The target was the DUF3861 domain-containing protein from Bacillota.

Target sequence: MNSSISLTIYDDQDEILAEFTETRIRWGIIEDVVDLSEKLYGKSEREAIQAMGTFIQLVFPKLTKELLRQADVNDIKICFQQIVNVVKNIEGNSEKNVETVKPL

Starting binder: SSLRLALLAILLAFAGMFFFFMMLAAGGESEEVEREFEEFLEQLEDEDVEFDVEFGENRVDIIIRDKESGERLRLIVEYDKENRRFFVEIEELN

The two are predicted to dock like this:
């Protein structure tokens, strides 16, 4: 089953300013998400918002911070749901995961 | 399954923080925002994953369950209103 992740940015006149679509989350994003999670303890509101924004920018490489600032909050919510659905499908093979063996 | 649960916990930590931003926009505690968050989590459930949510004062706990193995994680997202800071913890339940 293929899931897609999309985000459309509108200007102040509700005209489309940019559109982003991805169908998968690359492995490097997983590493970056783990790094972000390690920094969530004791985050200020600004740091939490910035971490959320950084995460979305990792999914959409061409998404700038300026464009992200113009995104509708409800569209961000829907986009996040789509991301979770893609993550659930990462383990669509057997229950045995490819375990990341720690260095040693 | 452990990797899937860990990744889901990280993603749902962001969802938990977003929940508090929605609660603030609603002017504080709102049963409607809580119901919307429950529905959000229910829409993400499937035959392999189950979510339970426990709302507290300035805190939300999300229990993520692998339905086949029975493995569970407790994700805790806590918001300190006075200092405007989030605290996120992940506890392995088995």

All structures and binding outcomes described here were predicted by a model rather than measured.

## Mutant 1: L11V, F21L

In the binder's first helix, L11 lay against target F55, F80, V84 and V87, and F21 against target E45, I49 and M52. Computed against the starting binder, the pair was strongly positive for binding. V11 touched target F55, I83 and V84, L21 kept its predecessor's partners, and binder F18 reached target F80. Smaller side chains may have let the helix seat better. This became the parent sequence, the best so far and the base for further substitutions.

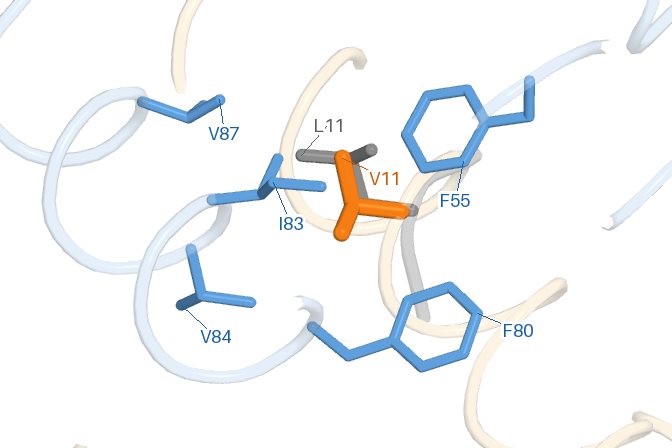
L11V beside target F55, F80, I83, V84 and V87, with the old side chain gray, the new one orange and target residues blue. Dashes in these pictures mark polar contacts in a single prediction; the text goes by what most predictions agree on, which may be fewer bonds.

## Mutant 2: F14Y, F18W

On helix 1, F14 sat among target L36, L40, A51, M52, F55 and F80, while F18 met target M52, V73, I76, K77 and F80. The substitutions were expected to weaken binding. Y14 held the same neighbours, but W18 retained only target K77. A hydroxyl in a nonpolar pocket or an oversized indole could have been responsible.

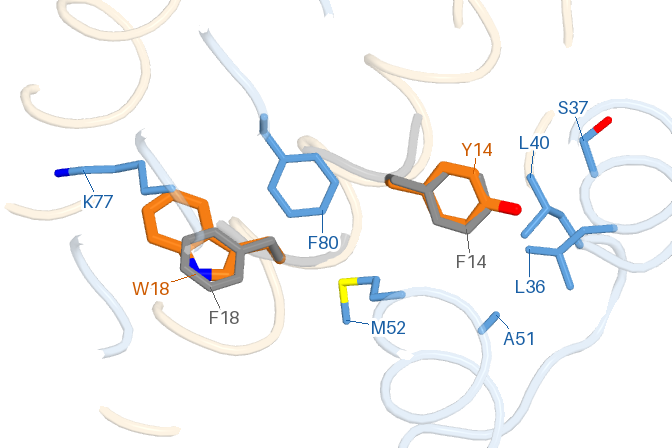
F14Y and F18W with target L36, L40, M52, K77 and F80.

## Mutant 3: L21I, L44H

Binder L21 touched target E45, I49 and M52. L44, in helix 2, met target Q81 and V84 and made a backbone hydrogen bond to K88. The mutant's predicted grip loosened. I21 kept only target I49, while H44 bonded to the backbone of target Q81 and reached N85 but lost K88. Either loss may have outweighed the additions.

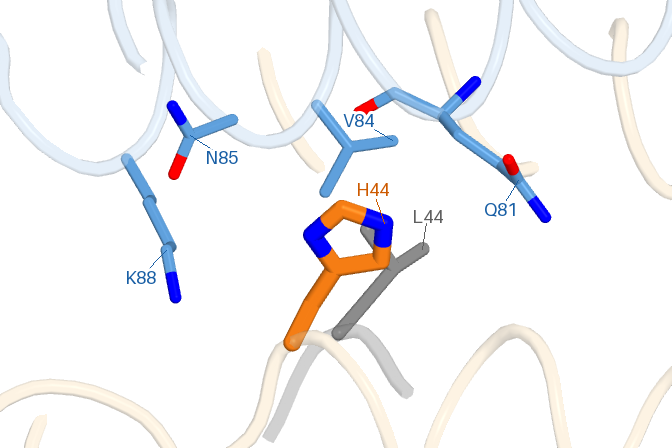
L44H near target Q81, V84, N85 and K88.

## Mutant 4: L3P, L21I

Early in helix 1, L3 grazed target E91; further along, L21 spanned target E45, I49 and M52. Relative to the parent sequence, the computed effect was negative. P3 remained peripheral, and I21 again met only target I49. The repeat suggested that isoleucine's branching near the backbone fitted poorly, although proline could also have disturbed the helix.

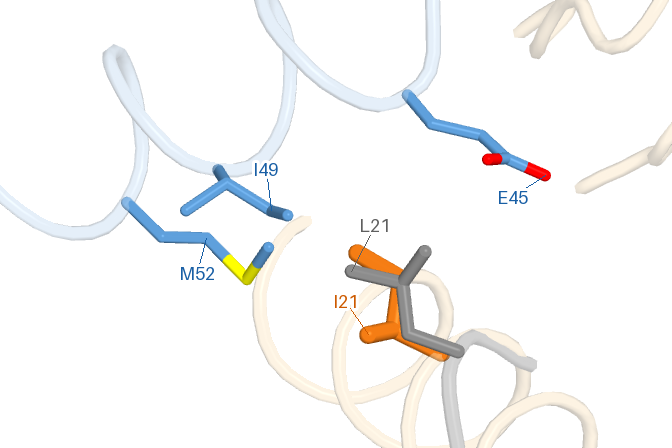
L21I with target E45, I49 and M52.

## Mutant 5: F14L, M17L, F18V

Binder F14 and F18 shared the hydrophobic surface around target M52 and F80, and nearby M17 touched target L40. The substitutions were expected to weaken binding greatly. The binder could not be placed reliably, leaving its contacts unknown. Removing both rings at once probably left too little bulk to anchor helix 1.

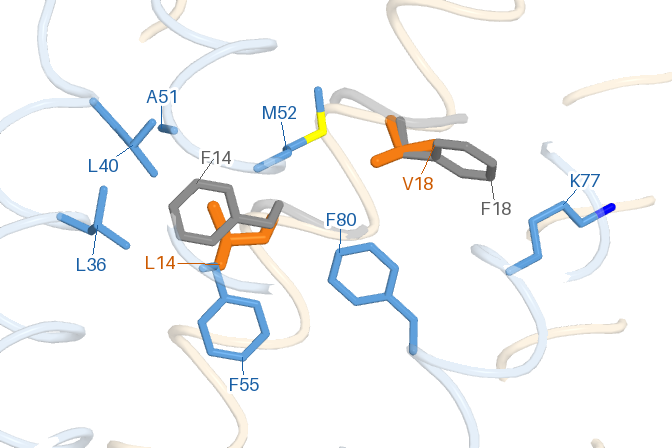
F14L and F18V with target L36, L40, M52, F55, K77 and F80.

## Mutant 6: L8I, R85K, F87Y

L8, in helix 1, touched target V87 and K88. On strand 4, R85 lay along target G42 to S44, bonding to the G42 backbone and pairing with E47, while F87 covered target Y41 and G42. The modelled grip tightened. I8 added target V84, K85 kept only packing against target G42 and K43, and Y87's partners were unchanged. Binder F40 gained a backbone hydrogen bond to target Q81. Better helix packing may have offset the lost polar contacts. This became the parent sequence.

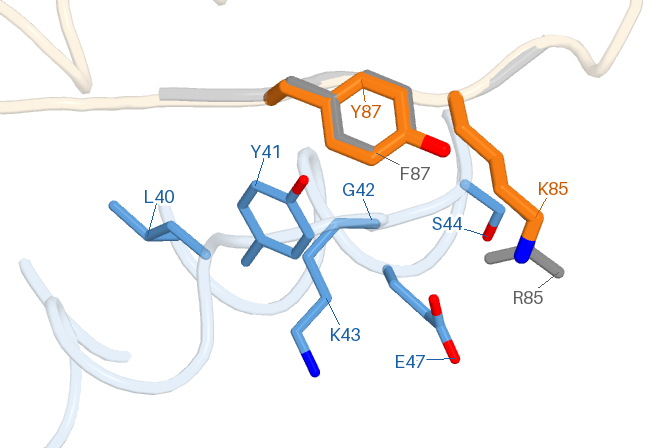
R85K and F87Y beside target Y41, G42, K43, S44 and E47.

## Mutant 7: L24G, E36F

L24 in helix 1 only brushed target E45, as E36 in helix 2 did target K77. Compared with the parent sequence, the prediction was strongly negative. Neither new residue held a steady contact, and binder F40 lost its bond to target Q81. These changes hardly explained so large a drop; glycine may have destabilized the helix.

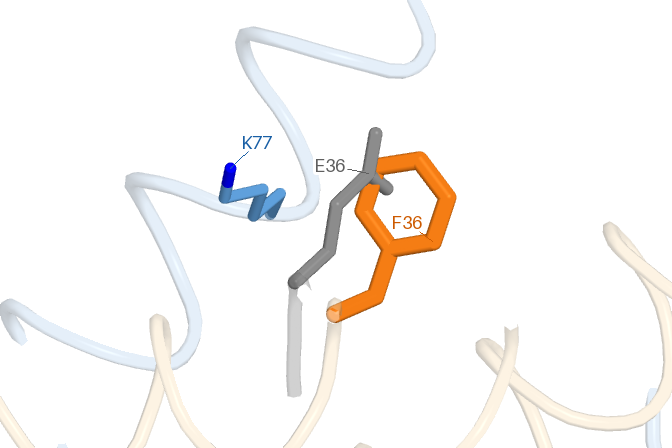
E36F with target K77.

## Mutant 8: S1Q, F19Q, Y87L

The binder's terminal S1 had no stable partner, F19 in helix 1 leaned on target K77, and Y87 covered target Y41 and G42. Weaker binding was predicted. Neither glutamine engaged the target, L87 kept only target Y41, and binder F86 left target E45. The rings probably supplied broad packing surfaces that their replacements lacked.

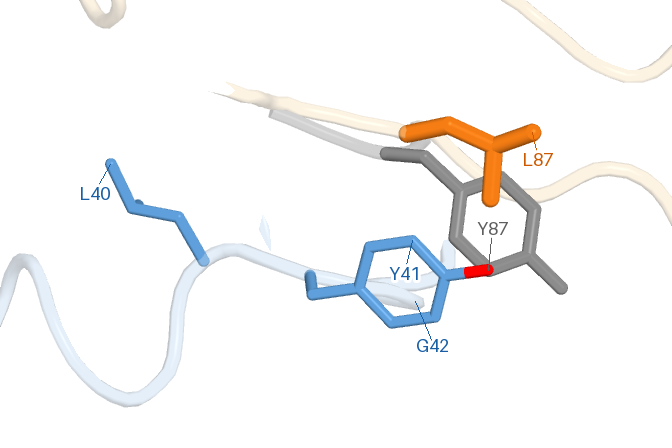
Y87L beside target L40, Y41 and G42.

## Mutant 9: L21Y, K85Q

Binder L21 rested on target E45, I49 and M52, and binder K85 on the target loop at G42 and K43. The computed grip loosened sharply. Of those partners, Y21 kept only I49 and Q85 only K43. A large ring may have fitted position 21 poorly, consistent with mutant 1, though neither substitution was tested alone.

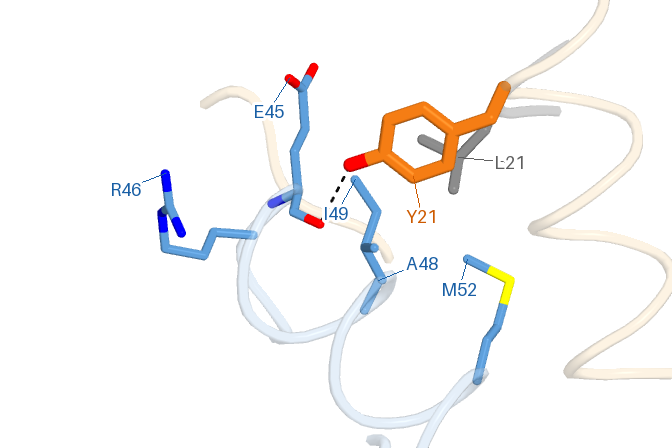
L21Y with target E45, R46, A48, I49 and M52.

## Mutant 10: S1Y, Q43S, Y79K

Binder S1 lacked a steady contact, Q43 in helix 2 hydrogen-bonded to target Q81, and Y79 in strand 3 to target E45. Against the parent sequence, the computed result was strongly negative. Y1 stayed unengaged, S43 kept its bond, and K79 formed a salt bridge with target E45. Binder F40 lost its bond to target Q81, but the contacts offered no clear explanation.

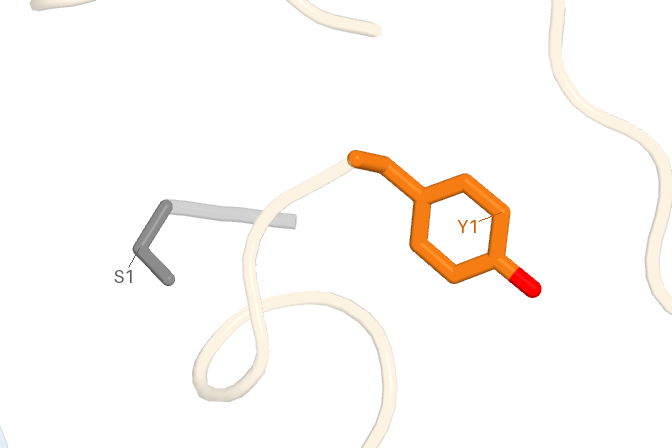
S1Y, with the old binder overlaid on the new pose and no target residue near enough to draw.

## Mutant 11: I8V, F18L, L44R

Binder I8 touched target V84, V87 and K88, binder F18 spanned target M52, V73, I76, K77 and F80, and binder L44 met target Q81, V84 and K88. Binding was expected to weaken greatly. V8 lost target V84, L18 lost target V73 and I76, and R44 preserved its contacts. Thinner packing, or a positive charge near target K88, could have contributed.

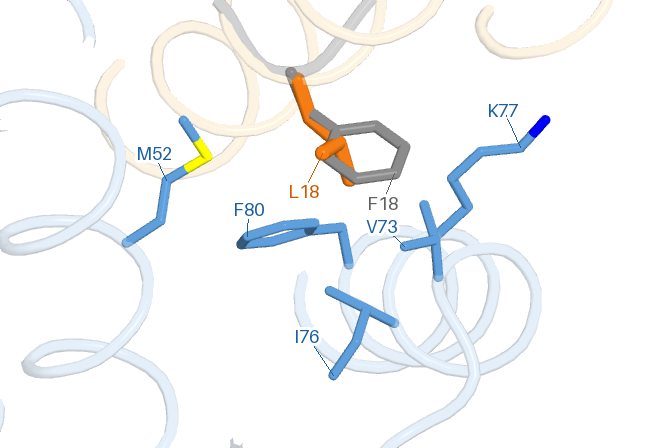
F18L among target M52, V73, I76, K77 and F80.

## Mutant 12: F40L, E89Y

F40, in the binder's second helix, lay across target K77, F80 and Q81, whereas E89 in strand 4 had no regular partner. The predicted grip slackened. Binder L40 touched only target Q81, without the backbone hydrogen bond, and Y89 found no lasting contact. Leucine was probably too small to cover the patch.

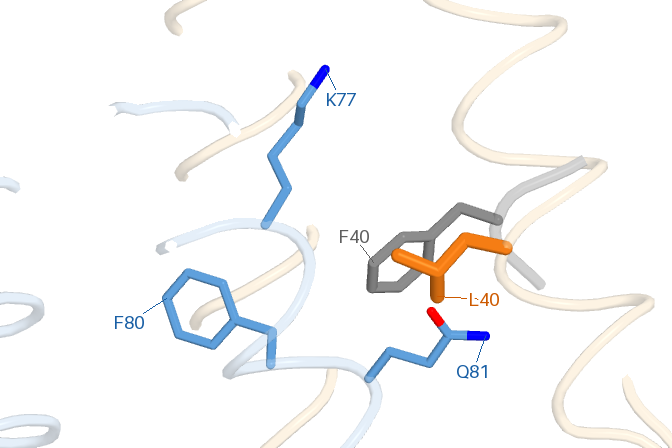
F40L with target K77, F80 and Q81.

## Mutant 13: R4L, K85H, V88Y

R4, in helix 1, touched target V87 and bonded to the K88 backbone. On strand 4, K85 met target G42 and K43, and V88 met target L40. The computed effect relative to the parent sequence was negative. L4 lost the hydrogen bond, H85 gained one to the target G42 backbone, and Y88 left target L40 to bond with S37. The new polar contacts apparently did not repay the losses.

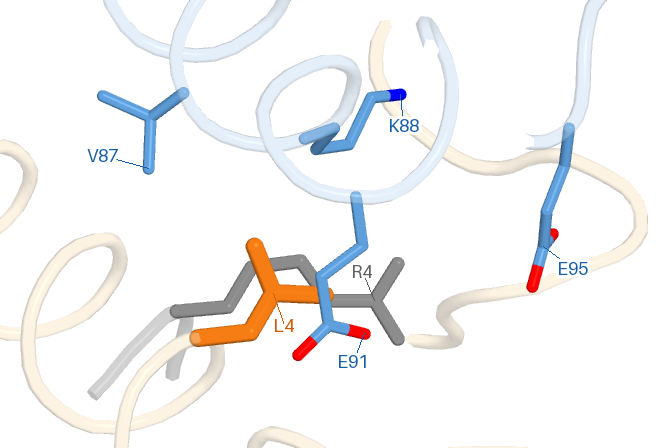
R4L near target V87, K88, E91 and E95.

## Mutant 14: L7F, F14L, R84A

In helix 1, L7 touched target I30 and V87 and F14 filled its hydrophobic pocket; on strand 4, R84 paired with target E45. The substitutions were expected to reduce binding. F7 added target I25, I29 and V33, but L14 lost target L40 and A51, and A84 could not form the salt bridge. An underfilled pocket or the missing charge pair was the likely cost.

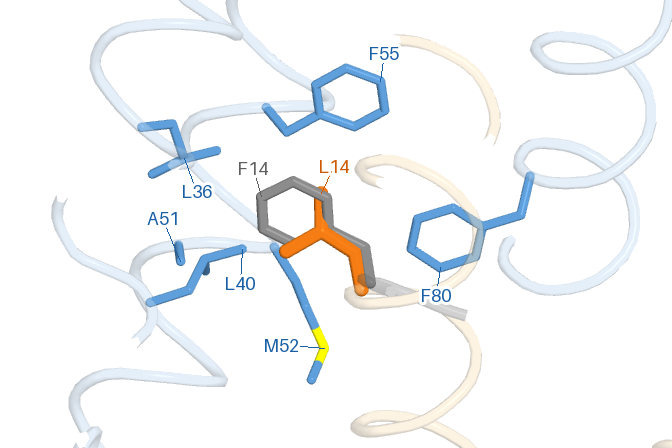
F14L among target L36, L40, A51, M52, F55 and F80.

## Mutant 15: A15I, E89Q

A15, midway along helix 1, faced target F80, and binder E89 had no steady contact. The modelled grip loosened. I15 still met target F80 and Q89 skimmed target Y41, but binder I10, F18 and F19 lost target V33, F80 and K77, respectively. The bulkier isoleucine may have wedged the helix outward.

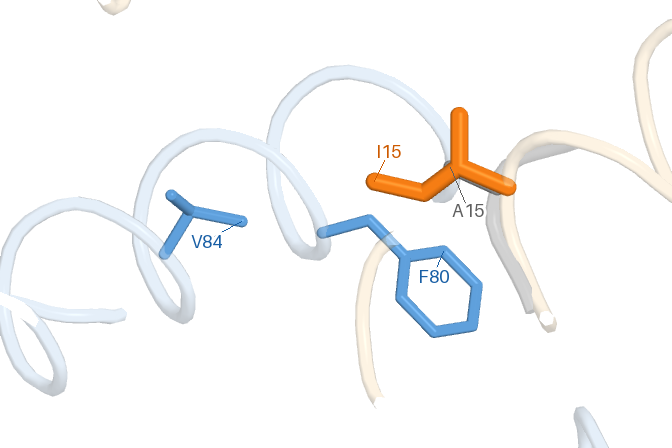
A15I with target F80 and V84.

## Mutant 16: L7V, D46Y, F86M

Binder L7 touched target I30 and V87, and loop residue D46 formed a salt bridge with target K88. F86, on strand 4, rested on target E45 and A48. Computed against the parent sequence, the mutant was strongly negative for binding. V7 kept its partners, Y46 lost the salt bridge, and M86 retained only the backbone bonds to target G42 and K43. Losing the charge pair, the ring's packing or both probably mattered.

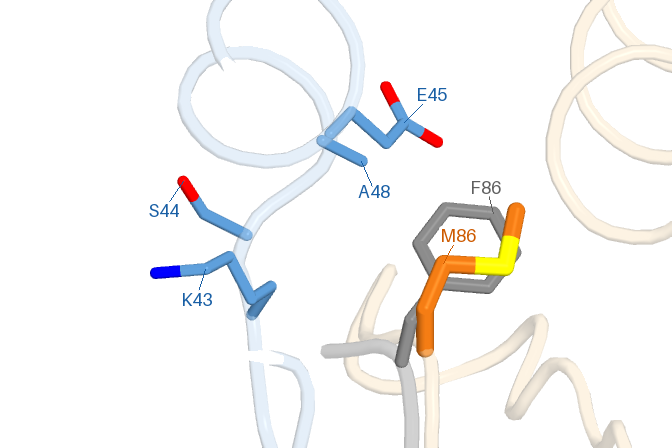
F86M beside target K43, S44, E45 and A48.

## Mutant 17: I10V, M17I, F18L

Along helix 1, I10 touched target V33 and S37, M17 touched target L40, and F18 covered target M52, V73, I76, K77 and F80. The substitutions were expected to improve binding. V10 kept its partners, I17 added target A48 and M52, and L18 retained target M52 and V73. Since F18L also appeared in mutant 11, its value may have depended on its companions, with I17 perhaps compensating here. All three were carried forward.

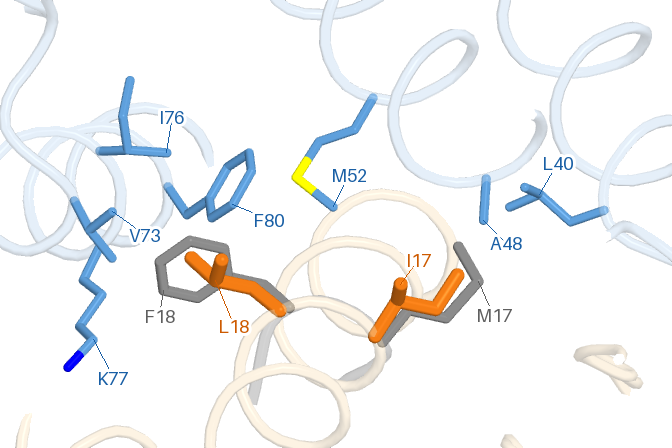
F18L and M17I with target L40, A48, M52, V73, I76, K77 and F80.

## Mutant 18: V11A, F14A

Binder V11 contacted target F55, F80, I83 and V84, and binder F14 occupied the adjoining pocket. The predicted grip loosened greatly. A11 kept only target F55, A14 kept only target M52 and F80, and binder L18 lost target M52. Methyl groups probably left the centre of the interface underfilled.

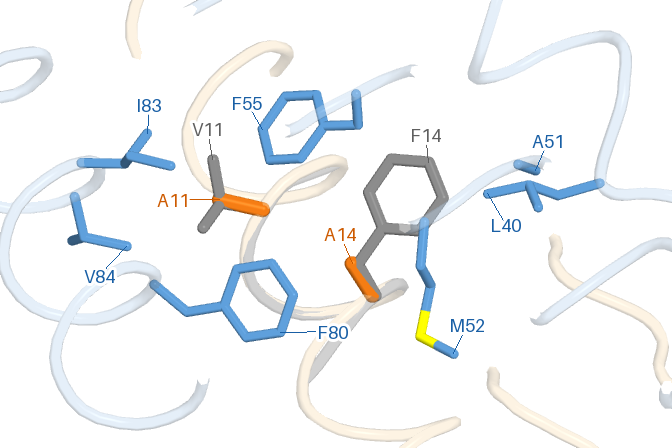
F14A and V11A with target L40, A51, M52, F55, F80, I83 and V84.

## What the predictions favored

Mutant 17 was the best design overall, with a confidently modelled interface and far better predicted binding than the start. It carried L8I, I10V, L11V, M17I, F18L, F21L, R85K and F87Y.

Final binder: SSLRLALIAVVLAFAGILFFLMMLAAGGESEEVEREFEEFLEQLEDEDVEFDVEFGENRVDIIIRDKESGERLRLIVEYDKENRKFYVEIEELN

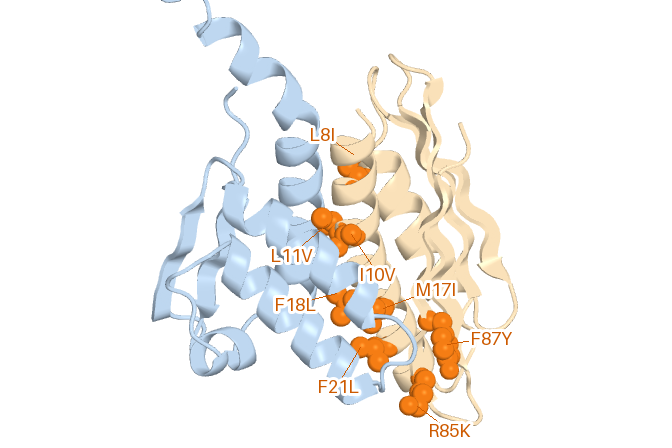
The final complex, with the target pale blue, the binder pale orange and side chains changed from the start as orange spheres.

Because every mutant combined substitutions, preferences at single positions remained inferences. The predictions favored a closely fitting hydrophobic face on helix 1, centred on F14 in the pocket formed by target L36, L40, A51, M52, F55 and F80. Every mutant replacing that phenylalanine fared worse. Around it, they favored moderate aliphatic side chains at binder I8, V10, V11, I17, L18 and L21, and a small A15.

On the flanks, the predictions favored aromatic rings at binder F40, against target K77 and Q81, and at binder F86 and Y87, along the target loop from Y41 to S44. The best design also kept binder D46 paired with target K88 and binder R84 with target E45. Changes to avoid, judging by the predictions, included stripping these rings or charges, shrinking binder positions 11 and 14 to alanine, and placing isoleucine at 15, tryptophan at 18, or isoleucine or tyrosine at 21.